Minibinder recognition of the hydrogenase subunit NuoC

The binder covered a surface of NuoC, a subunit of the membrane-bound hydrogenase MBH from Thermoprotei, made up of a strand with exposed backbone, a neighbouring helix and loops rich in phenylalanine and proline.

Target sequence: MTTTVAQAGGFVKPNRRVFTVEPSRVRNVFLDLVRERGQEGFYVSTIVGVDLKEEGLIRVDYFVVLLPEEETVVFRTSVPRDNPVVDSIVDIVPGALSGELETHDLLGVLFRGNPHLRRGFFVPSDVAEKGVYPLRRG

Starting binder, 74 residues: DIEARFEALAARVRERAATDPEAALLLRLLEHNLEPYRAFREQFRESGGDVARFDIRRGFFGTLAYHTLEFLDQ

Predicted starting complex, target first:
């Protein structure tokens, strides 16, 4: 069982709720948000990838601002470091595009179904050409 | 101002770039990403998006900014 609320004491600010989500359910979260709040009832403010090398995982945090409250919540998922795949949400939330491209360039997470996914937007061309993910540890 | 904040991060990282390869890499990434940021901002405006709501919190620079701040906290 995955504990999703470490009493707001995770790596995010203490007043932010963190929900752990299985990678296969990430799209469902955003579909539910659209259903419950509409397309204008929230936005993805940032996506943060973290290489948890010792655990064999890449963590992907979706920072979501709920409107009109302006509360930030975090949807946290993890994917295997050696097969770091999660379904893209850009068809549901177009504003997530740059975050998915950045996390792909820097950490090598594959956002399946993102039609714009390719290397070279956020890393220099020599880094992209070598297939290097510069924010991975070791 | 998002550009000013990113340039301030770059300046702090630059202080260490001559002696720390991680700082040198972060600096290259920070400097490389200002042009893509401007391009995404302009594309967002032309698609009818609210440019005032386009900021660093919309995922652009999110992973890079997080790791840069983490590095500087060492």
């Amino acid at each position: 069982m995955t504990t999703t609320v470490a009493q707001a004491g995770g790596f995010v600010k203490p007043n932010r709720r963190v929900f752990t989500v299985e990678p296969s359910r990430v799209r469902n979260v955003f579909l539910d948000l659209v259903r419950e709040r509409g397309q204008e009832g929230f936005y993805v403010s940032t996506i943060v990838g973290v290489d948890l090398k010792e655990e064999g995982l890449i963590r992907v945090d979706y920072f979501v601002v709920l409107l009109p409250e302006e509360e930030t919540v975090v949807f946290r998922t993890s994917v295997p470091r050696d097969n770091p795949v999660v379904d893209s949400i850009v068809d549901i939330v177009p504003g997530a595009l740059s975050g998915e491209l950045e996390t792909h360039d820097l950490l090598g997470v594959l956002f399946r179904g993102n039609p714009h996914l390719r290397r070279g937007f956020f890393v220099p061309s020599d880094v992209a050409e070598k297939g290097v993910y510069p924010l991975r540890r070791g | 101002d998002i550009e000013a904040r990113f340039e301030a991060l770059a300046a702090r990282v630059r202080e260490r770039a001559a002696t720390d390869p991680e700082a040198a890499l972060l600096l290259r990434l920070l400097e490389h990403n200002l042009e893509p940021y401007r391009a995404f901002r302009e594309q967002f405006r032309e698609s009818g998006g609210d440019v005032a709501r386009f900021d660093i919190r919309r995922g652009f620079f999110g992973t890079l900014a997080y790791h840069t701040l983490e590095f500087l906290d060492q």

All structures were models, and every effect on binding was predicted by scoring them rather than measured. Each step mutated the binder and was compared with the reference, the best design up to that point.

Step 1. P36N replaced a helix 2 proline lying against the target's Phe122, and H67N a helix 4 histidine that touched Leu135 and hydrogen-bonded to the Gly49 backbone. The pair ranked far better and became the reference. Asn67 kept the histidine's contacts, while Asn36 and the binder's His32 formed hydrogen bonds to the backbone of the target's Phe121. Exchanging proline for a hydrogen-bond donor may have helped, although neither mutation was tested alone.

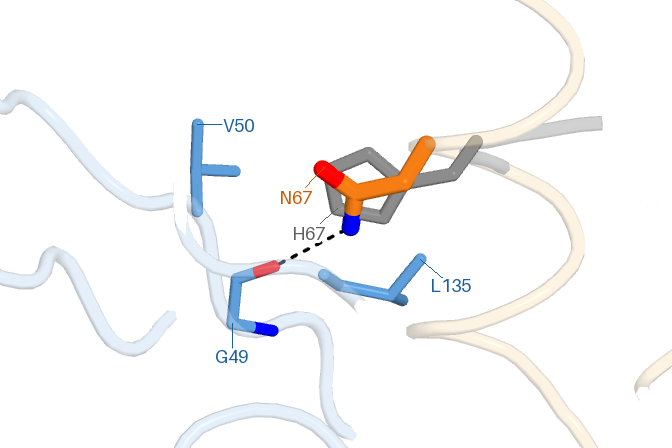
H67N beside the target's Gly49, Val50 and Leu135, with the old side chain gray, the new one orange and target residues blue. Here and below, any dashes link polar atoms that lie close in one sampled model; the text counts only contacts that most of the models share.

Step 2. R28Y, R57N and L64A came together. Arg28 had paired with the target's Asp126 and touched Pro124, Arg57 had paired with Glu40 and touched Tyr43, and Leu64 had bonded to Glu102 through its backbone. The variant scored far below the reference. Tyr28 lay against Pro124 and Val127 and hydrogen-bonded to Asp126, Ala64 kept the backbone bond, and Asn57 had no stable partner. Losing both salt bridges was a plausible cost.

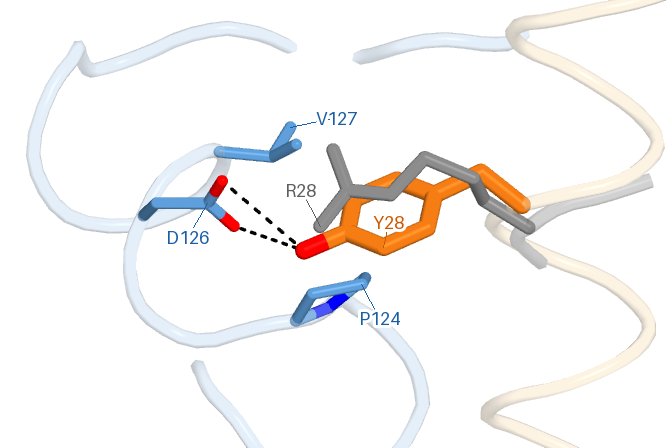
R28Y with the target's Pro124, Asp126 and Val127.

Step 3. L25Y and L29K altered helix 2 leucines resting on the target's Pro134, with Leu29 also reaching Leu106 and Val123. E70Q changed a glutamate that grazed Ala8. Binding was predicted to weaken greatly, and the binder could not be placed reliably. A lysine charge amid nonpolar side chains was one likely difficulty.

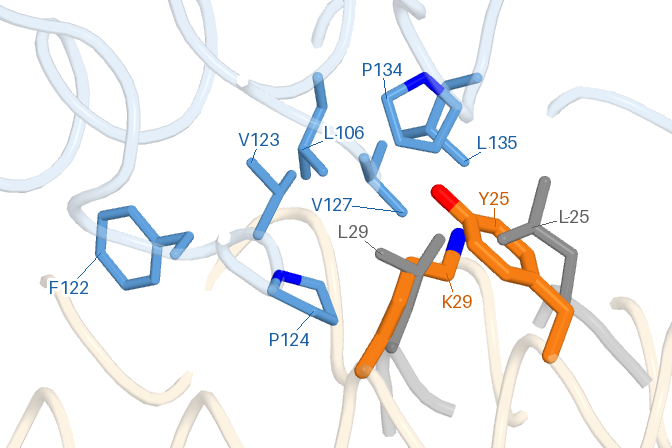
L29K and L25Y near the target's Leu106, Val123 and Pro134.

Step 4. I56A and F60V shortened loop residues that brushed the target's Tyr43 and rested on Ser98, respectively, while L69F enlarged a helix 4 residue against Phe11. The ranking was essentially unchanged, and the reference stayed. Val60 lost steady contact, whereas Phe69 touched Gly9 as well as Phe11. These positions seemed tolerant, unless gains and losses cancelled.

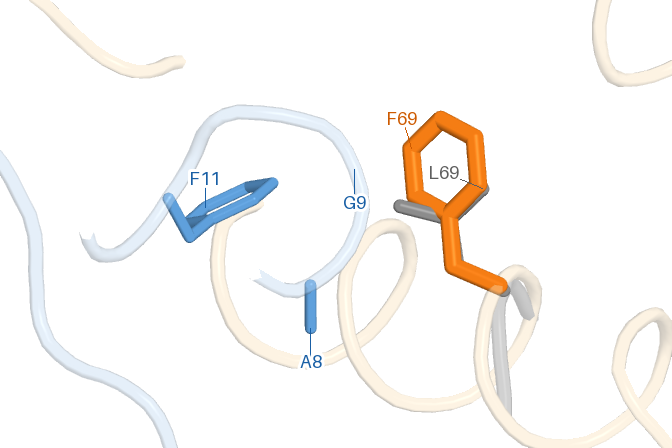
L69F with the target's Ala8, Gly9 and Phe11.

Step 5. R57I removed the loop arginine engaging the target's Glu40 and Tyr43, and F61Y added a hydroxyl to a ring lying on Phe122. The design scored about level with the reference and was not kept. Tyr61 preserved the ring contact, while Ile57 made no lasting contact. The Glu40 salt bridge thus appeared dispensable, suggesting that its loss alone did not explain step 2.

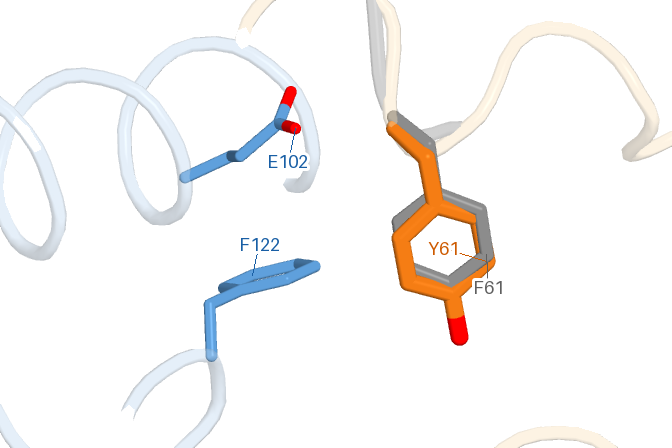
F61Y with the target's Glu102 and Phe122.

Step 6. L29F enlarged the leucine among the target's Leu106, Val123 and Pro134. Y66D replaced a helix 4 tyrosine that covered Phe11, Val48 and Val50 and hydrogen-bonded to Arg59. This variant was far inferior by the score, with no dependable binding geometry. Phe29 may have crowded its site, or Asp66 may have left a charge against a hydrophobic patch.

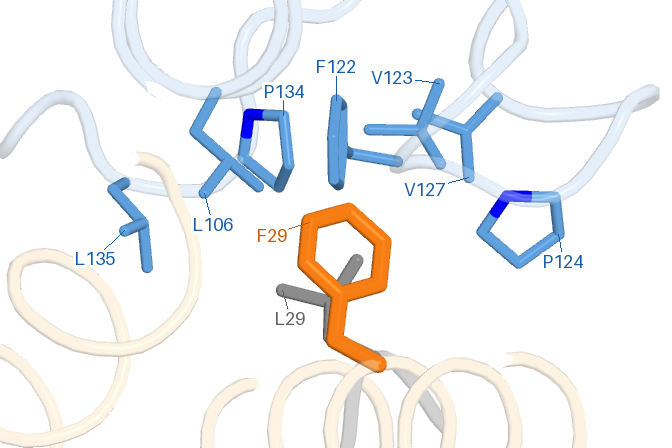
L29F, overlaid on the earlier design's pose, near the target's Leu106, Val123 and Pro134.

Step 7. L64Y changed a residue near the start of helix 4 whose backbone bonded to the target's Glu102. It ranked worse. That bond survived, but hydrogen bonds from the binder's His32 to Phe121 and from its Arg58 to Ser98 disappeared. The larger ring may have shifted the binder's seating.

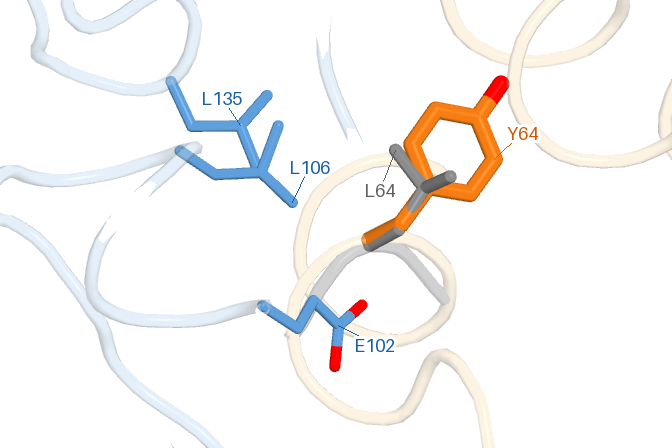
L64Y with the target's Glu102, Leu106 and Leu135.

Step 8. G59R put a long side chain on a loop glycine skimming the target's Ser45, Thr46 and Ser98. T63L replaced a helix 4 threonine that hydrogen-bonded to Ile47, Gly49, Glu102 and Thr103 and nestled against Leu106 and Leu107. The design scored far below the reference, and its placement was uncertain. Leucine lacks the hydroxyl that probably suited this enclosed polar site, and arginine may also have been too bulky.

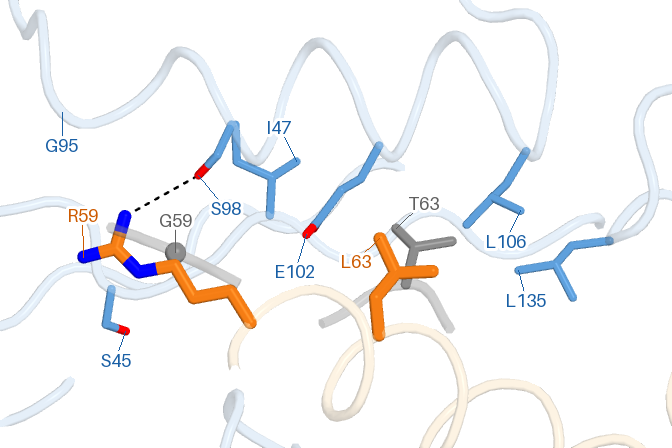
T63L and G59R near the target's Ser45, Ile47, Ser98 and Glu102.

Step 9. L29N made the leucine against the target's Leu106, Val123 and Pro134 polar. It came with I56H, at the fringe of Tyr43, and F60L, over Ser98. The combination was predicted to weaken binding. Asn29 retained only Pro134, and His56 and Leu60 made glancing contacts. Since other substitutions at 56 and 60 had been tolerated, reduced hydrophobic packing at 29 was the likeliest cause.

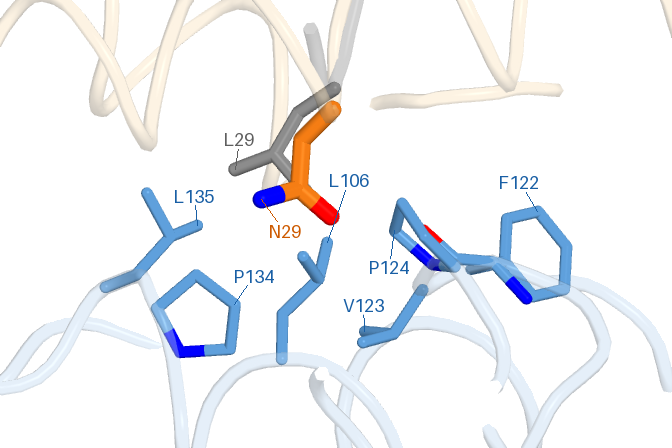
L29N with the target's Leu106, Val123 and Pro134.

Step 10. G59S modified the glycine close to the target's Ser45 and Thr46, and A65K a helix 4 alanine touching Phe11. The score hardly moved, leaving the reference in place. Ser59 still skimmed the strand and Lys65 still met Phe11, although hydrogen bonds to the target's Thr46, Arg59 and Ser98 were lost elsewhere. There was apparently room for a small side chain at binder position 59.

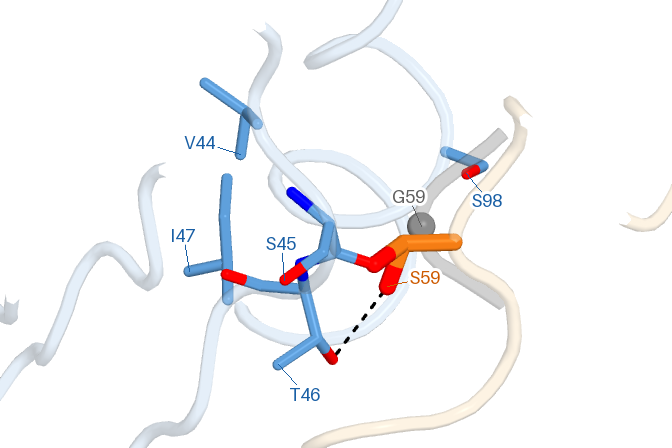
G59S beside the target's Ser45, Thr46 and Ser98.

Step 11. N33S shortened a helix 2 asparagine that lay on the target's Phe122 and hydrogen-bonded to its backbone. The mutant was superior by the score and became the reference. Ser33 kept both interactions, the binder's His32 switched a hydrogen bond from Phe121 to Gly120, and its Asn36 and Phe60 came to rest on Phe121. The shorter side chain probably let this target loop fit more closely.

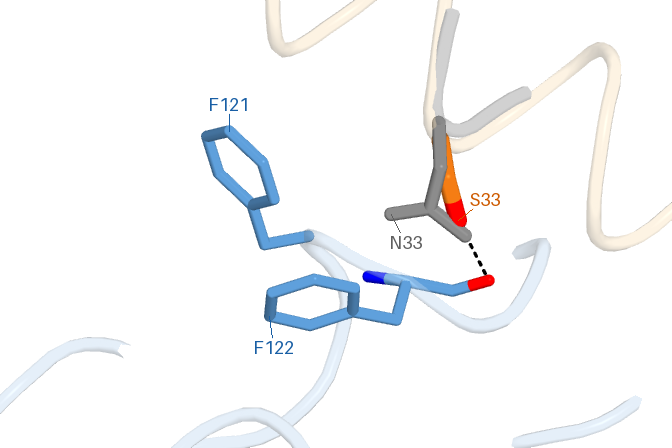
N33S with the target's Phe121 and Phe122.

Step 12. I56F enlarged the residue grazing the target's Tyr43, and F60A removed the ring lying on Ser98 and Phe121. The variant ranked alongside the reference and was not adopted. Phe56 had no consistent partner, and Ala60 only brushed Ser45 and Thr46. The binder's Phe61 now reached Phe121, perhaps compensating for the missing ring.

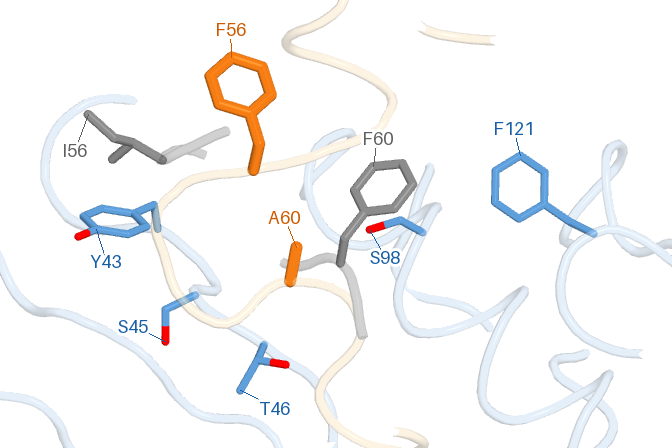
F60A and I56F near the target's Tyr43, Ser98 and Phe121.

Step 13. L25D and L26Q made neighbouring helix 2 leucines polar, the first having rested on the target's Pro134 and the second having grazed Leu135. The pair ranked far worse. Asp25 lost hold of Pro134, while Gln26 remained marginal. This nonpolar edge probably needed a hydrophobic partner, though the binder's own packing may also have suffered.

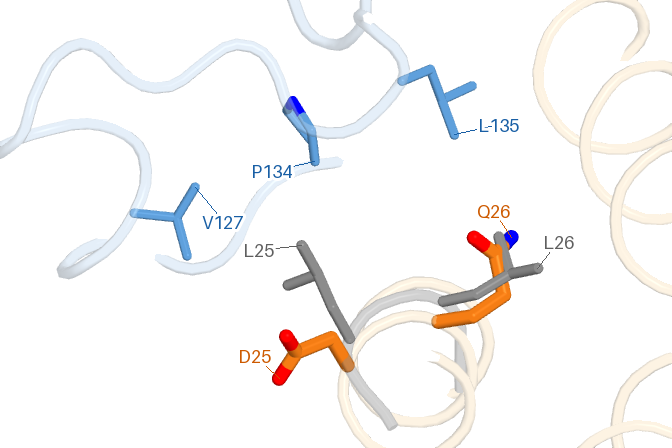
L25D and L26Q with the target's Val127, Pro134 and Leu135.

Step 14. I2K changed a helix 1 residue with no regular target contact, F40A trimmed a helix 2 ring lying on the target's Phe121, and I56F again replaced the isoleucine near Tyr43. Together they scored above the reference and were carried forward. Ala40 still touched Phe121, while Lys2 and Phe56 had no steady target partners. The contacts did not explain the gain.

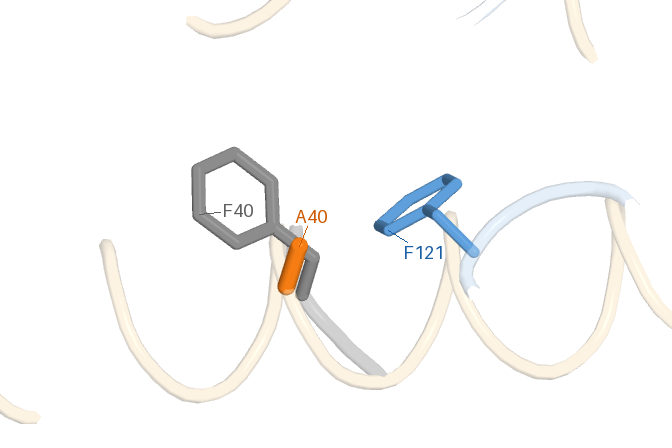
F40A with the target's Phe121.

Step 15. F54D placed a charge in helix 3, where the phenylalanine had made no sustained contact with the target. The mutant was inferior by the score. Asp54 made none either, yet the binder's His32 and Asn36 lost hydrogen bonds to Val123 and Gly120, and its Arg57 lost the Glu40 salt bridge. Phe54 may have supported the fold that positioned them.

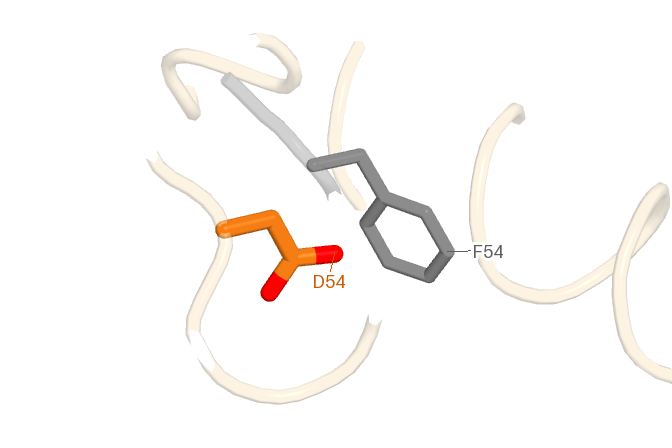
F54D, with no target residue near enough to be drawn.

Step 16. S33N restored asparagine in place of the serine that touched the target's Phe122 and bonded to its backbone. Predicted binding weakened. Asn33 kept those contacts, but the binder's His32 and Asn36 lost their bonds to Gly120, His32 returned to Phe121, and Asn36 stopped packing against that residue. This mirrored step 11 and supported a preference for the shorter side chain.

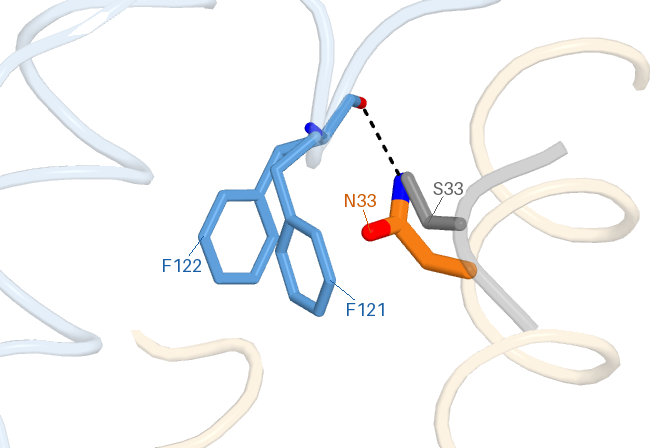
S33N with the target's Phe121 and Phe122.

The best design came from step 14 and carried I2K, N33S, P36N, F40A, I56F and H67N. It ranked far better than the start, and its interface was modelled with confidence.

Final binder: DKEARFEALAARVRERAATDPEAALLLRLLEHSLENYRAAREQFRESGGDVARFDFRRGFFGTLAYNTLEFLDQ

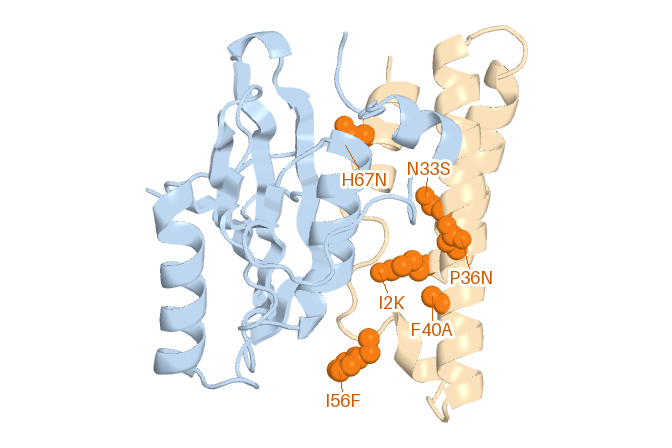
The final complex, with the target pale blue, the binder pale orange and side chains differing from the start as orange spheres.

The predictions favored compact polar side chains facing the target's exposed backbone. The binder's His32, Ser33 and Asn36 engaged the loop from Gly120 to Val123, with serine outranking asparagine at 33. Its Thr63 and Asn67 met the strand at Ile47 and Gly49, while backbone groups at binder positions 61 to 64 bonded to Glu102.

Around this network, the favored designs kept binder Leu25 and Leu29 on the nonpolar patch at Pro134, Tyr66 over Phe11, Val48 and Val50, and Arg28 opposite Asp126, although these preferences were inferred from combined mutations. Binder positions 56, 57 and 60 appeared permissive. The predictions argued against tyrosine at 64 and aspartate at 54 and, less directly, against polar or aromatic residues at 25 and 29, a charge at 66, and added bulk at 59 or 63.